The target is a putative bacterial alcohol dehydrogenase, possibly just one domain of it. The site is a patch of loops and helices mixing hydrophobic side chains, charges and exposed backbone.

Target sequence: MISTFFIPAVNIIGTGCIDEAMLAIRKYGFLKALIVTDAGLAKAGVASQVAGLLVEQGIDSVVYDGAKPNPTIANVENGLALLRERQCDFVISLGGGSPHDCAKGIALCASNGGHISDYEGVDRSAKPQLPLIAINTTAGTASEMTRFCIITDEARHVKMAIIDRNVTPLLSVNDPNMMIAMPKSLTAATGMDALTHAIEAYVSTAANPITDACALQAMALIANNLRDAFTNGANITARENMAYAQFLAGMAFNNVAADRKLTH

Our starting binder, a 120-residue nanobody: QGQLVESGGGLVQPGGSLRLSCADAGSNFDDYFTGWYRQAPGKERELVARIVTDDIINYADFVKGRFTISRDNAKSTLYLQMNSLKPEDTAMYYCAKQPIDGYNRFVSYWGQGTRVTVSA

Here is the predicted structure of the unmutated complex.
């Protein structure tokens, strides 16, 4: 049995690590980010905070807050138009799964051209995506590190699964400080998503020793930390352990679901 | 494998034009950001123009429409058309490429440079 394993080139995890991420971004030599986020994070000032950190590194940015909870082809097209109009040379996704998926669609089409539906399926792209930096604010889907991109095609009434190595972010950033504001209900829902991914990966017929190790440790961390994160969202230790747990679940899930129908 | 090789520099009077070329045999430019940088004596190297995608091109503010970057992917050649040249454009001009792929972080490949001198 031959196994293939996909992970972002760089992954930065830990309390306060956003500052390390900004230093890493500076070293890439990018000039202008499109920050893809949702309206809630924009209104809460989280997008402005990230834009300010980029300014400190000499990097310009533009905020696109049009990622909806089930991002649509229109959301991708509008973000792509803004990226081209403002001449952004890289993409930052800021949020949970929906901003990450929207940003993946934008970054893929920016370099590959065509229509986002051209990439539905497995490894349909011909070129690397525009560089994508994923800054995660939830501990759940691990979309900041996966090769999956789910975009709603409203005309066909389907969620398109794009499973492509070229949507994997260049850099994933999991700073628990960015997660403490999650409400209790979102904390519970995303934590249960991470648990589901770990269990699904563990029982998969494509499971291997690497994905099993990731899945088992994810389950242990969730079992020991989800209640504490739910009860007190400011418990930074619980938030950090949940960030590791969902990342481990993502490593397991991302690498057993290559040829299968994607479940978030 | 080949190296980035610049040509087309020289001495030109203010208001004149030059066309710089950069050849890189064997490269697929679709996998790279490709651009022109310059370094005047005693100054730091600075971006002049860079192609990110066919639709996304970065120009330094000092260019102000005087220079145009282009590339021919079939010939693996990058160009810089420089018009309305000024004495402050005097510098060594380098072409560079940087992989878009994240596995080769912070690696930029540079040519040897071609000198541009703008004086009466």

Residues are numbered sequentially along each chain, without an antibody scheme. Nothing here is measured in a lab: every structure and outcome is computed. Each mutant is built from the best design so far, the current lead, and compared with it.

Q: The binder's R50, in CDR2, forms a salt bridge with target D89 and hydrogen bonds to the backbone of target G29. True or false: R50Y is predicted to outperform the starting design.

A: False, it is predicted to do far worse. No reliable binding pose emerges. Tyrosine has no positive charge to offer D89, and probably cannot reproduce arginine's backbone bond either.

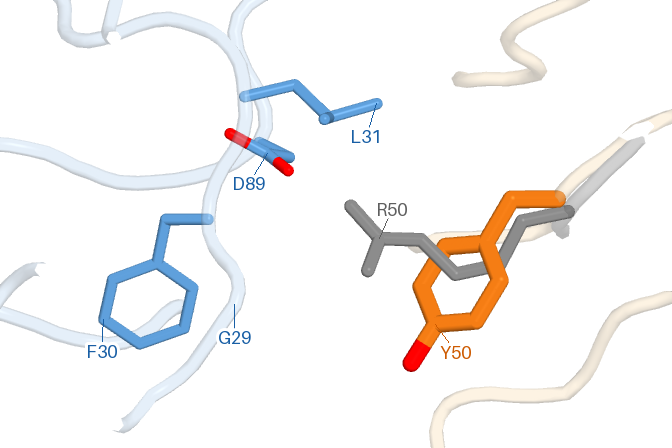
R50Y overlaid on the earlier pose near target G29, F30, L31 and D89, with the old side chain gray, the new one orange and the target blue. These views use one predicted model apiece and draw its polar contacts as dashes; the description keeps to bonds found in a majority of the models.

Q: In the same loop, I56 rests against target L83 and Q87, and the backbone of I57 hydrogen bonds to Q87. If R50L+I56F+I57Q were adopted, would it be worth keeping?

A: No, predicted binding declines sharply, and the nanobody cannot be placed with confidence. Losing R50 again is a plausible cause, but we cannot separate the three mutations.

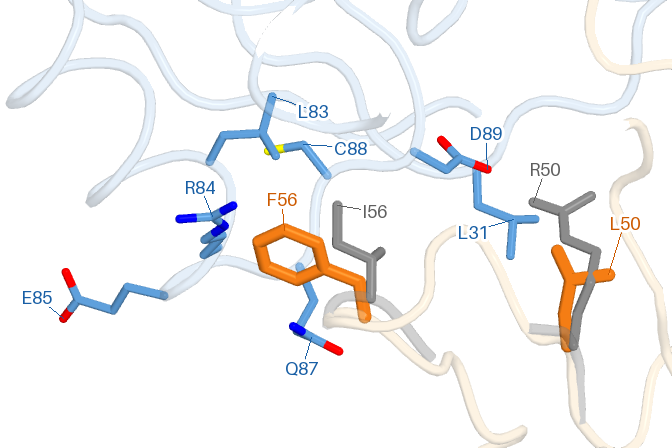
R50L and I56F overlaid on the earlier pose, near target L31, L83, Q87 and D89.

Q: The binder's N104, in CDR3, has no stable contact with the target. How does N104G affect the predicted favourability of binding?

A: It goes up, and this mutant becomes the current lead. G104 only grazes target A9, Y28 and L170. Glycine has no side chain and allows unusual backbone angles, so it may let the loop settle closer.

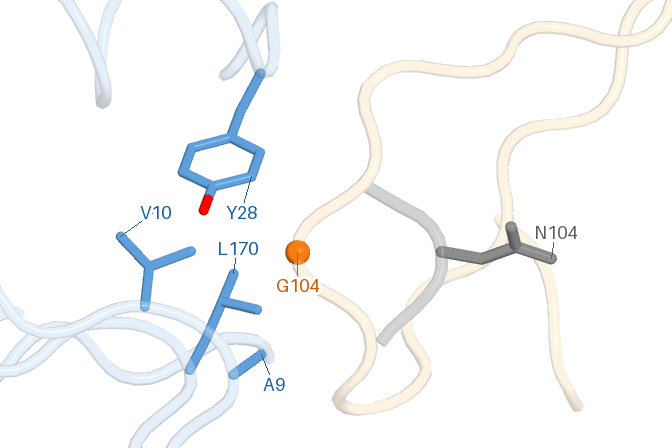
N104G near target A9, V10, Y28 and L170, with the old binder overlaid on the new pose.

Q: Back in CDR2, V52 lies against target D89. How would you rate V52T against the current lead?

A: It probably underperforms by a wide margin, and its pose is uncertain. Threonine is nearly valine's shape, with a hydroxyl replacing a methyl. Perhaps that hydroxyl gives up its water without finding a good partner.

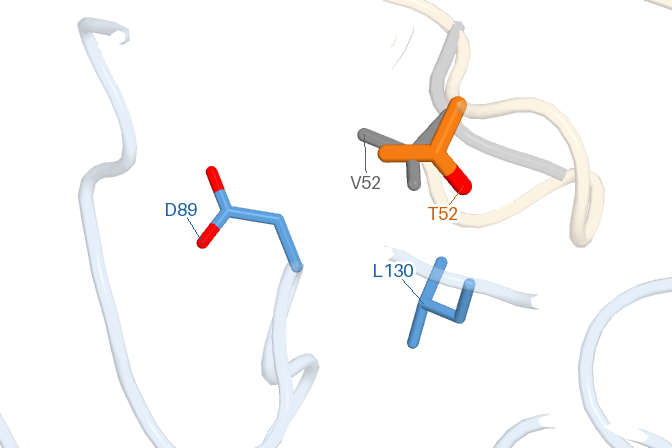
V52T overlaid on the earlier pose, beside target D89 and L130.

Q: The binder's G104 sits lightly against target A9, Y28 and L170. True or false: G104R is expected to bind better than the current lead.

A: False, it is expected to bind worse, so glycine stays. Like the original asparagine, arginine finds no lasting contact, which fits the idea that smallness or flexibility is what helps here.

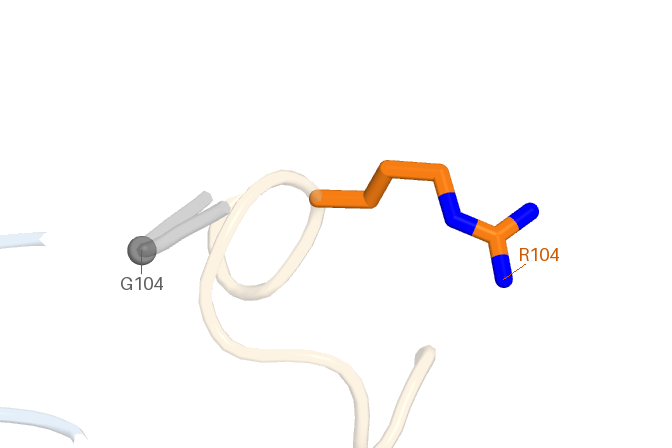
G104R, with the old binder overlaid on the new pose and no target residue near enough to draw.

Q: In the binder, F33 of CDR1 touches target F30 and P131, V52 touches target D89, and F106 of CDR3 touches target Y28. Would F33R+V52T+F106L be worth keeping?

A: No, modelled binding falls steeply, with no dependable pose. V52T alone is enough for a drop like this, so we learn little about the other two mutations.

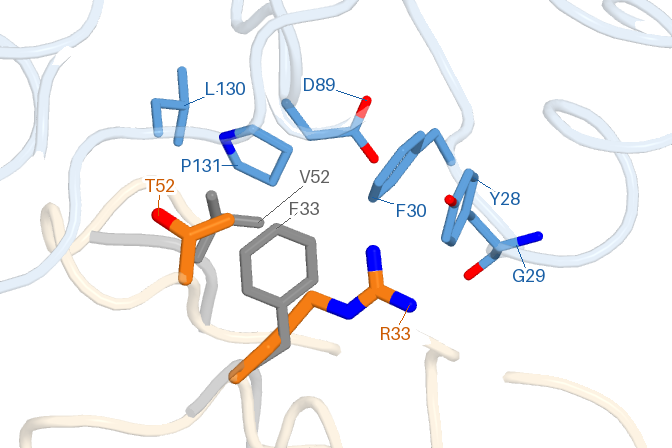
F33R and V52T overlaid on the earlier pose, near target Y28, F30, D89 and P131.

Q: Now leave V52 alone. Binder F33 still meets target F30 and P131, binder F106 meets target Y28, and G102 in CDR3 has no consistent partner. What does F33R+G102Y+F106L do to the computed favourability of binding?

A: It goes up, and all three mutations are carried forward. R33 keeps contact with target F30 and hydrogen bonds to the backbone of Y28. L106 still rests on Y28, while Y102 merely brushes target A9. Elsewhere, binder I56 gains contact with target D89 and L130, and binder I100 with target Y28.

The new hydrogen bond and broader packing could both contribute, though no single mutation can claim the gain. Since F33R and F106L are acceptable here, V52T looks the likelier culprit in the previous mutant.

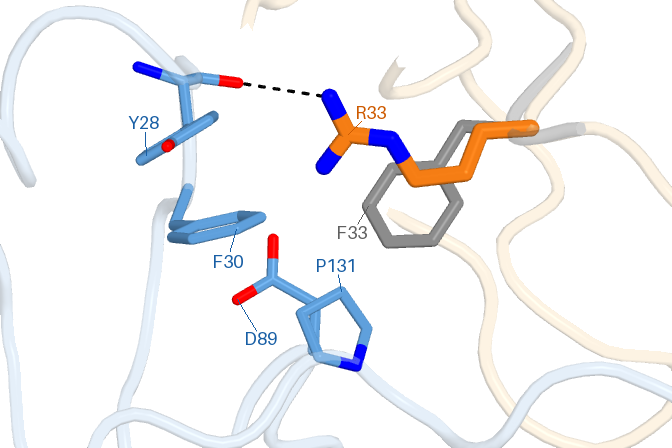
F33R beside target Y28, F30, D89 and P131.

Q: P99, in the binder's CDR3, makes no sustained contact with the target. How does P99A compare with the current lead?

A: It probably outperforms it, and takes over as the current lead. A99 makes no sustained contact either, and binder R33 loses its packing against target F30, so the contacts do not explain the gain. Releasing proline's backbone constraint may help the loop.

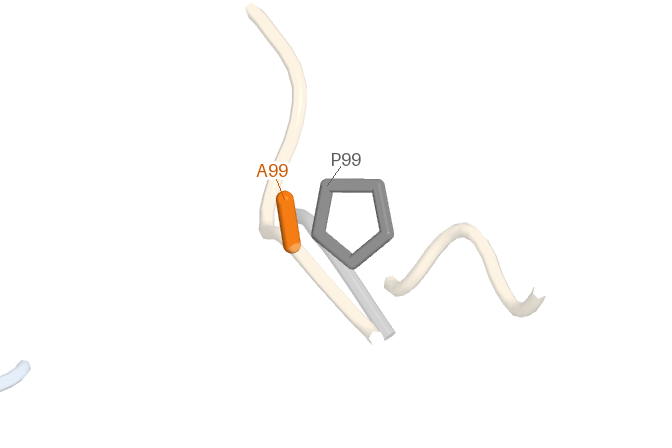
P99A, with no target residue near enough to draw.

Q: The binder's I56 now nestles among target L83, Q87 and L130. True or false: I56M is predicted to outperform the current lead.

A: False, it is predicted to fall far behind. Methionine reaches both leucines but loses Q87. Although it is hydrophobic too, its flexible, unbranched chain probably fills this space less snugly.

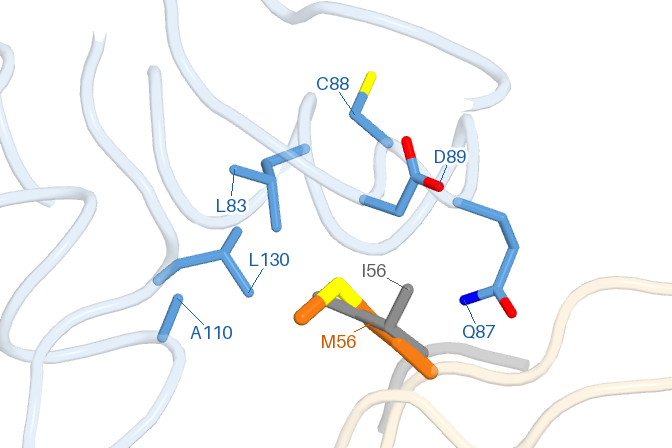
I56M among target residues including L83, Q87 and L130.

Q: Take the same isoleucine, against target L83, Q87 and L130. Would I56N be worth adopting?

A: No, predicted binding declines greatly. Asparagine touches Q87 and hydrogen bonds to the backbone of target C88, but loses both leucines. Meanwhile, binder R33 regains target F30 and loses its bond to Y28. A polar contact apparently cannot replace the hydrophobic fit, and each substitute keeps only part of isoleucine's packing.

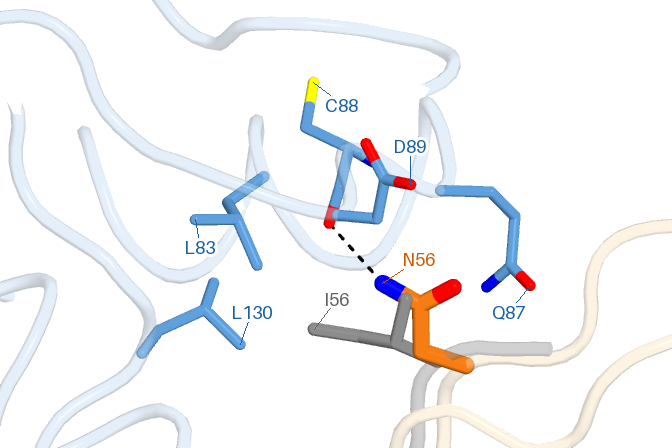
I56N among target L83, Q87, C88, D89 and L130.

Q: The binder's R33 hydrogen bonds to the backbone of target Y28. How does R33Q affect the modelled favourability of binding?

A: It goes down a long way. Glutamine holds no stable contact, and binder I56 loses touch with target L130. Glutamine can donate hydrogen bonds, so what is missing is probably arginine's reach or charge.

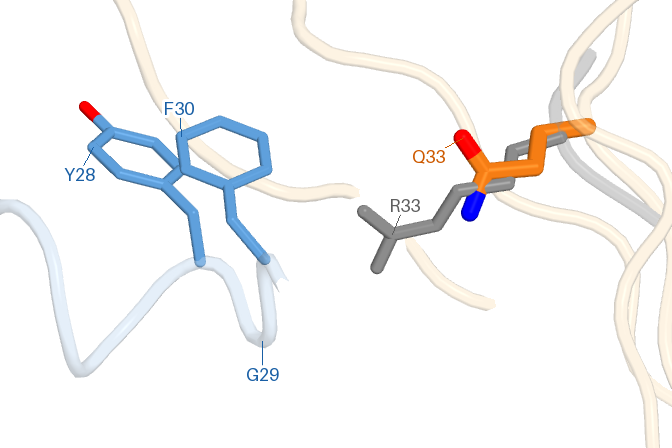
R33Q near target Y28, G29 and F30.

Q: The binder's I57 bonds through its backbone to target Q87. How would you rate I57L against the current lead?

A: It probably matches it, and I57 stays. Leucine keeps the same hydrogen bond, presumably because a similar side chain leaves the main chain undisturbed.

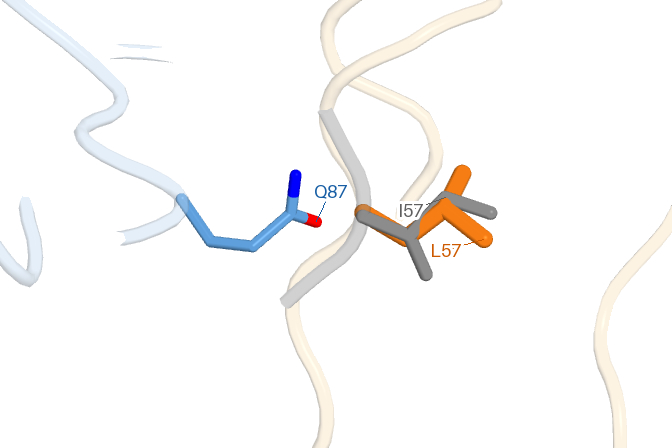
I57L beside target Q87.

Q: The binder's R50 still links target D89 and the backbone of G29. True or false: R50F is expected to beat the current lead.

A: False, it is expected to bind far worse, and no trustworthy pose is found. Like tyrosine and leucine, phenylalanine is uncharged, which again suggests that the interface depends on arginine's polar contacts.

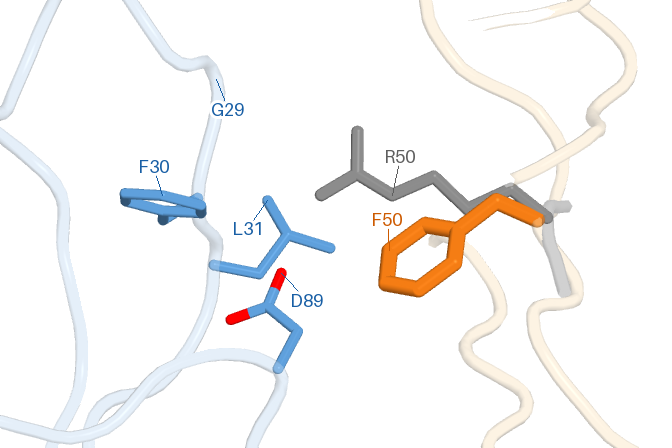
R50F overlaid on the earlier pose, near target G29, F30, L31 and D89.

Q: The binder's D30, in CDR1, forms a salt bridge with target K127. If D30T were adopted, would it be worth keeping?

A: Not especially; predicted binding barely changes, so D30 stays. Threonine loses the bridge and gains nothing steady in return. That charge pair may be worth little because water competes for both partners.

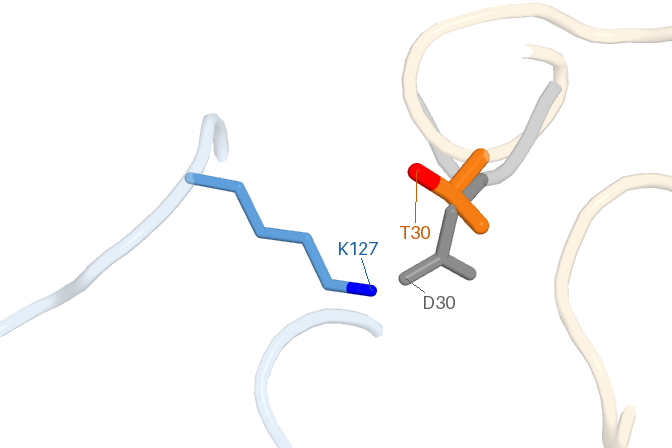
D30T near target K127.

The best design overall carries F33R+P99A+G102Y+N104G+F106L. It is predicted to bind far better than the start, with a confidently modelled interface.

Its sequence: QGQLVESGGGLVQPGGSLRLSCADAGSNFDDYRTGWYRQAPGKERELVARIVTDDIINYADFVKGRFTISRDNAKSTLYLQMNSLKPEDTAMYYCAKQAIDYYGRLVSYWGQGTRVTVSA

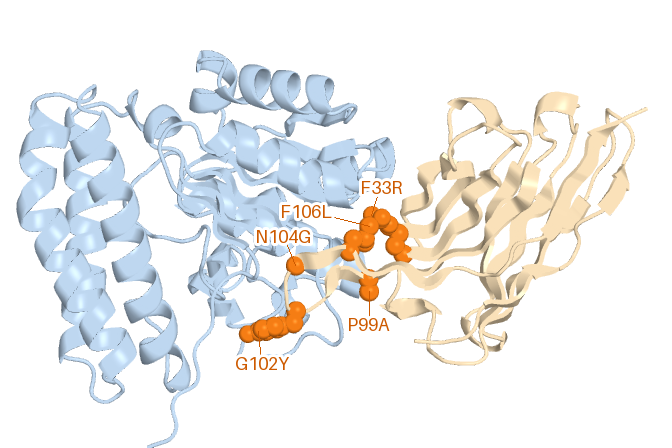
The final complex, with the target pale blue, the binder pale orange and side chains that differ from the start as orange spheres.

So what does this target want? The predictions favour arginines at binder positions 33 and 50, reaching the target backbone at Y28 and G29 respectively, with R50 also pairing with D89. They favour branched hydrophobic side chains in CDR2: valine at 52, and isoleucine at 56 against target L83, Q87 and L130. Binder D55 pairs with target R84, and binder I100 packs against target Y28, P131 and L170, though neither is tested by mutation.

In CDR3, the predictions prefer glycine at 104 and alanine over proline at 99, probably for loop shape, while Y102 and L106 are supported only as part of a group. Binder positions 30 and 57 each tolerate the single swap tried. The changes to avoid are aromatic rings at 50, polar substitutes at 52 or 56, methionine at 56, glutamine at 33 and a long side chain like arginine at 104.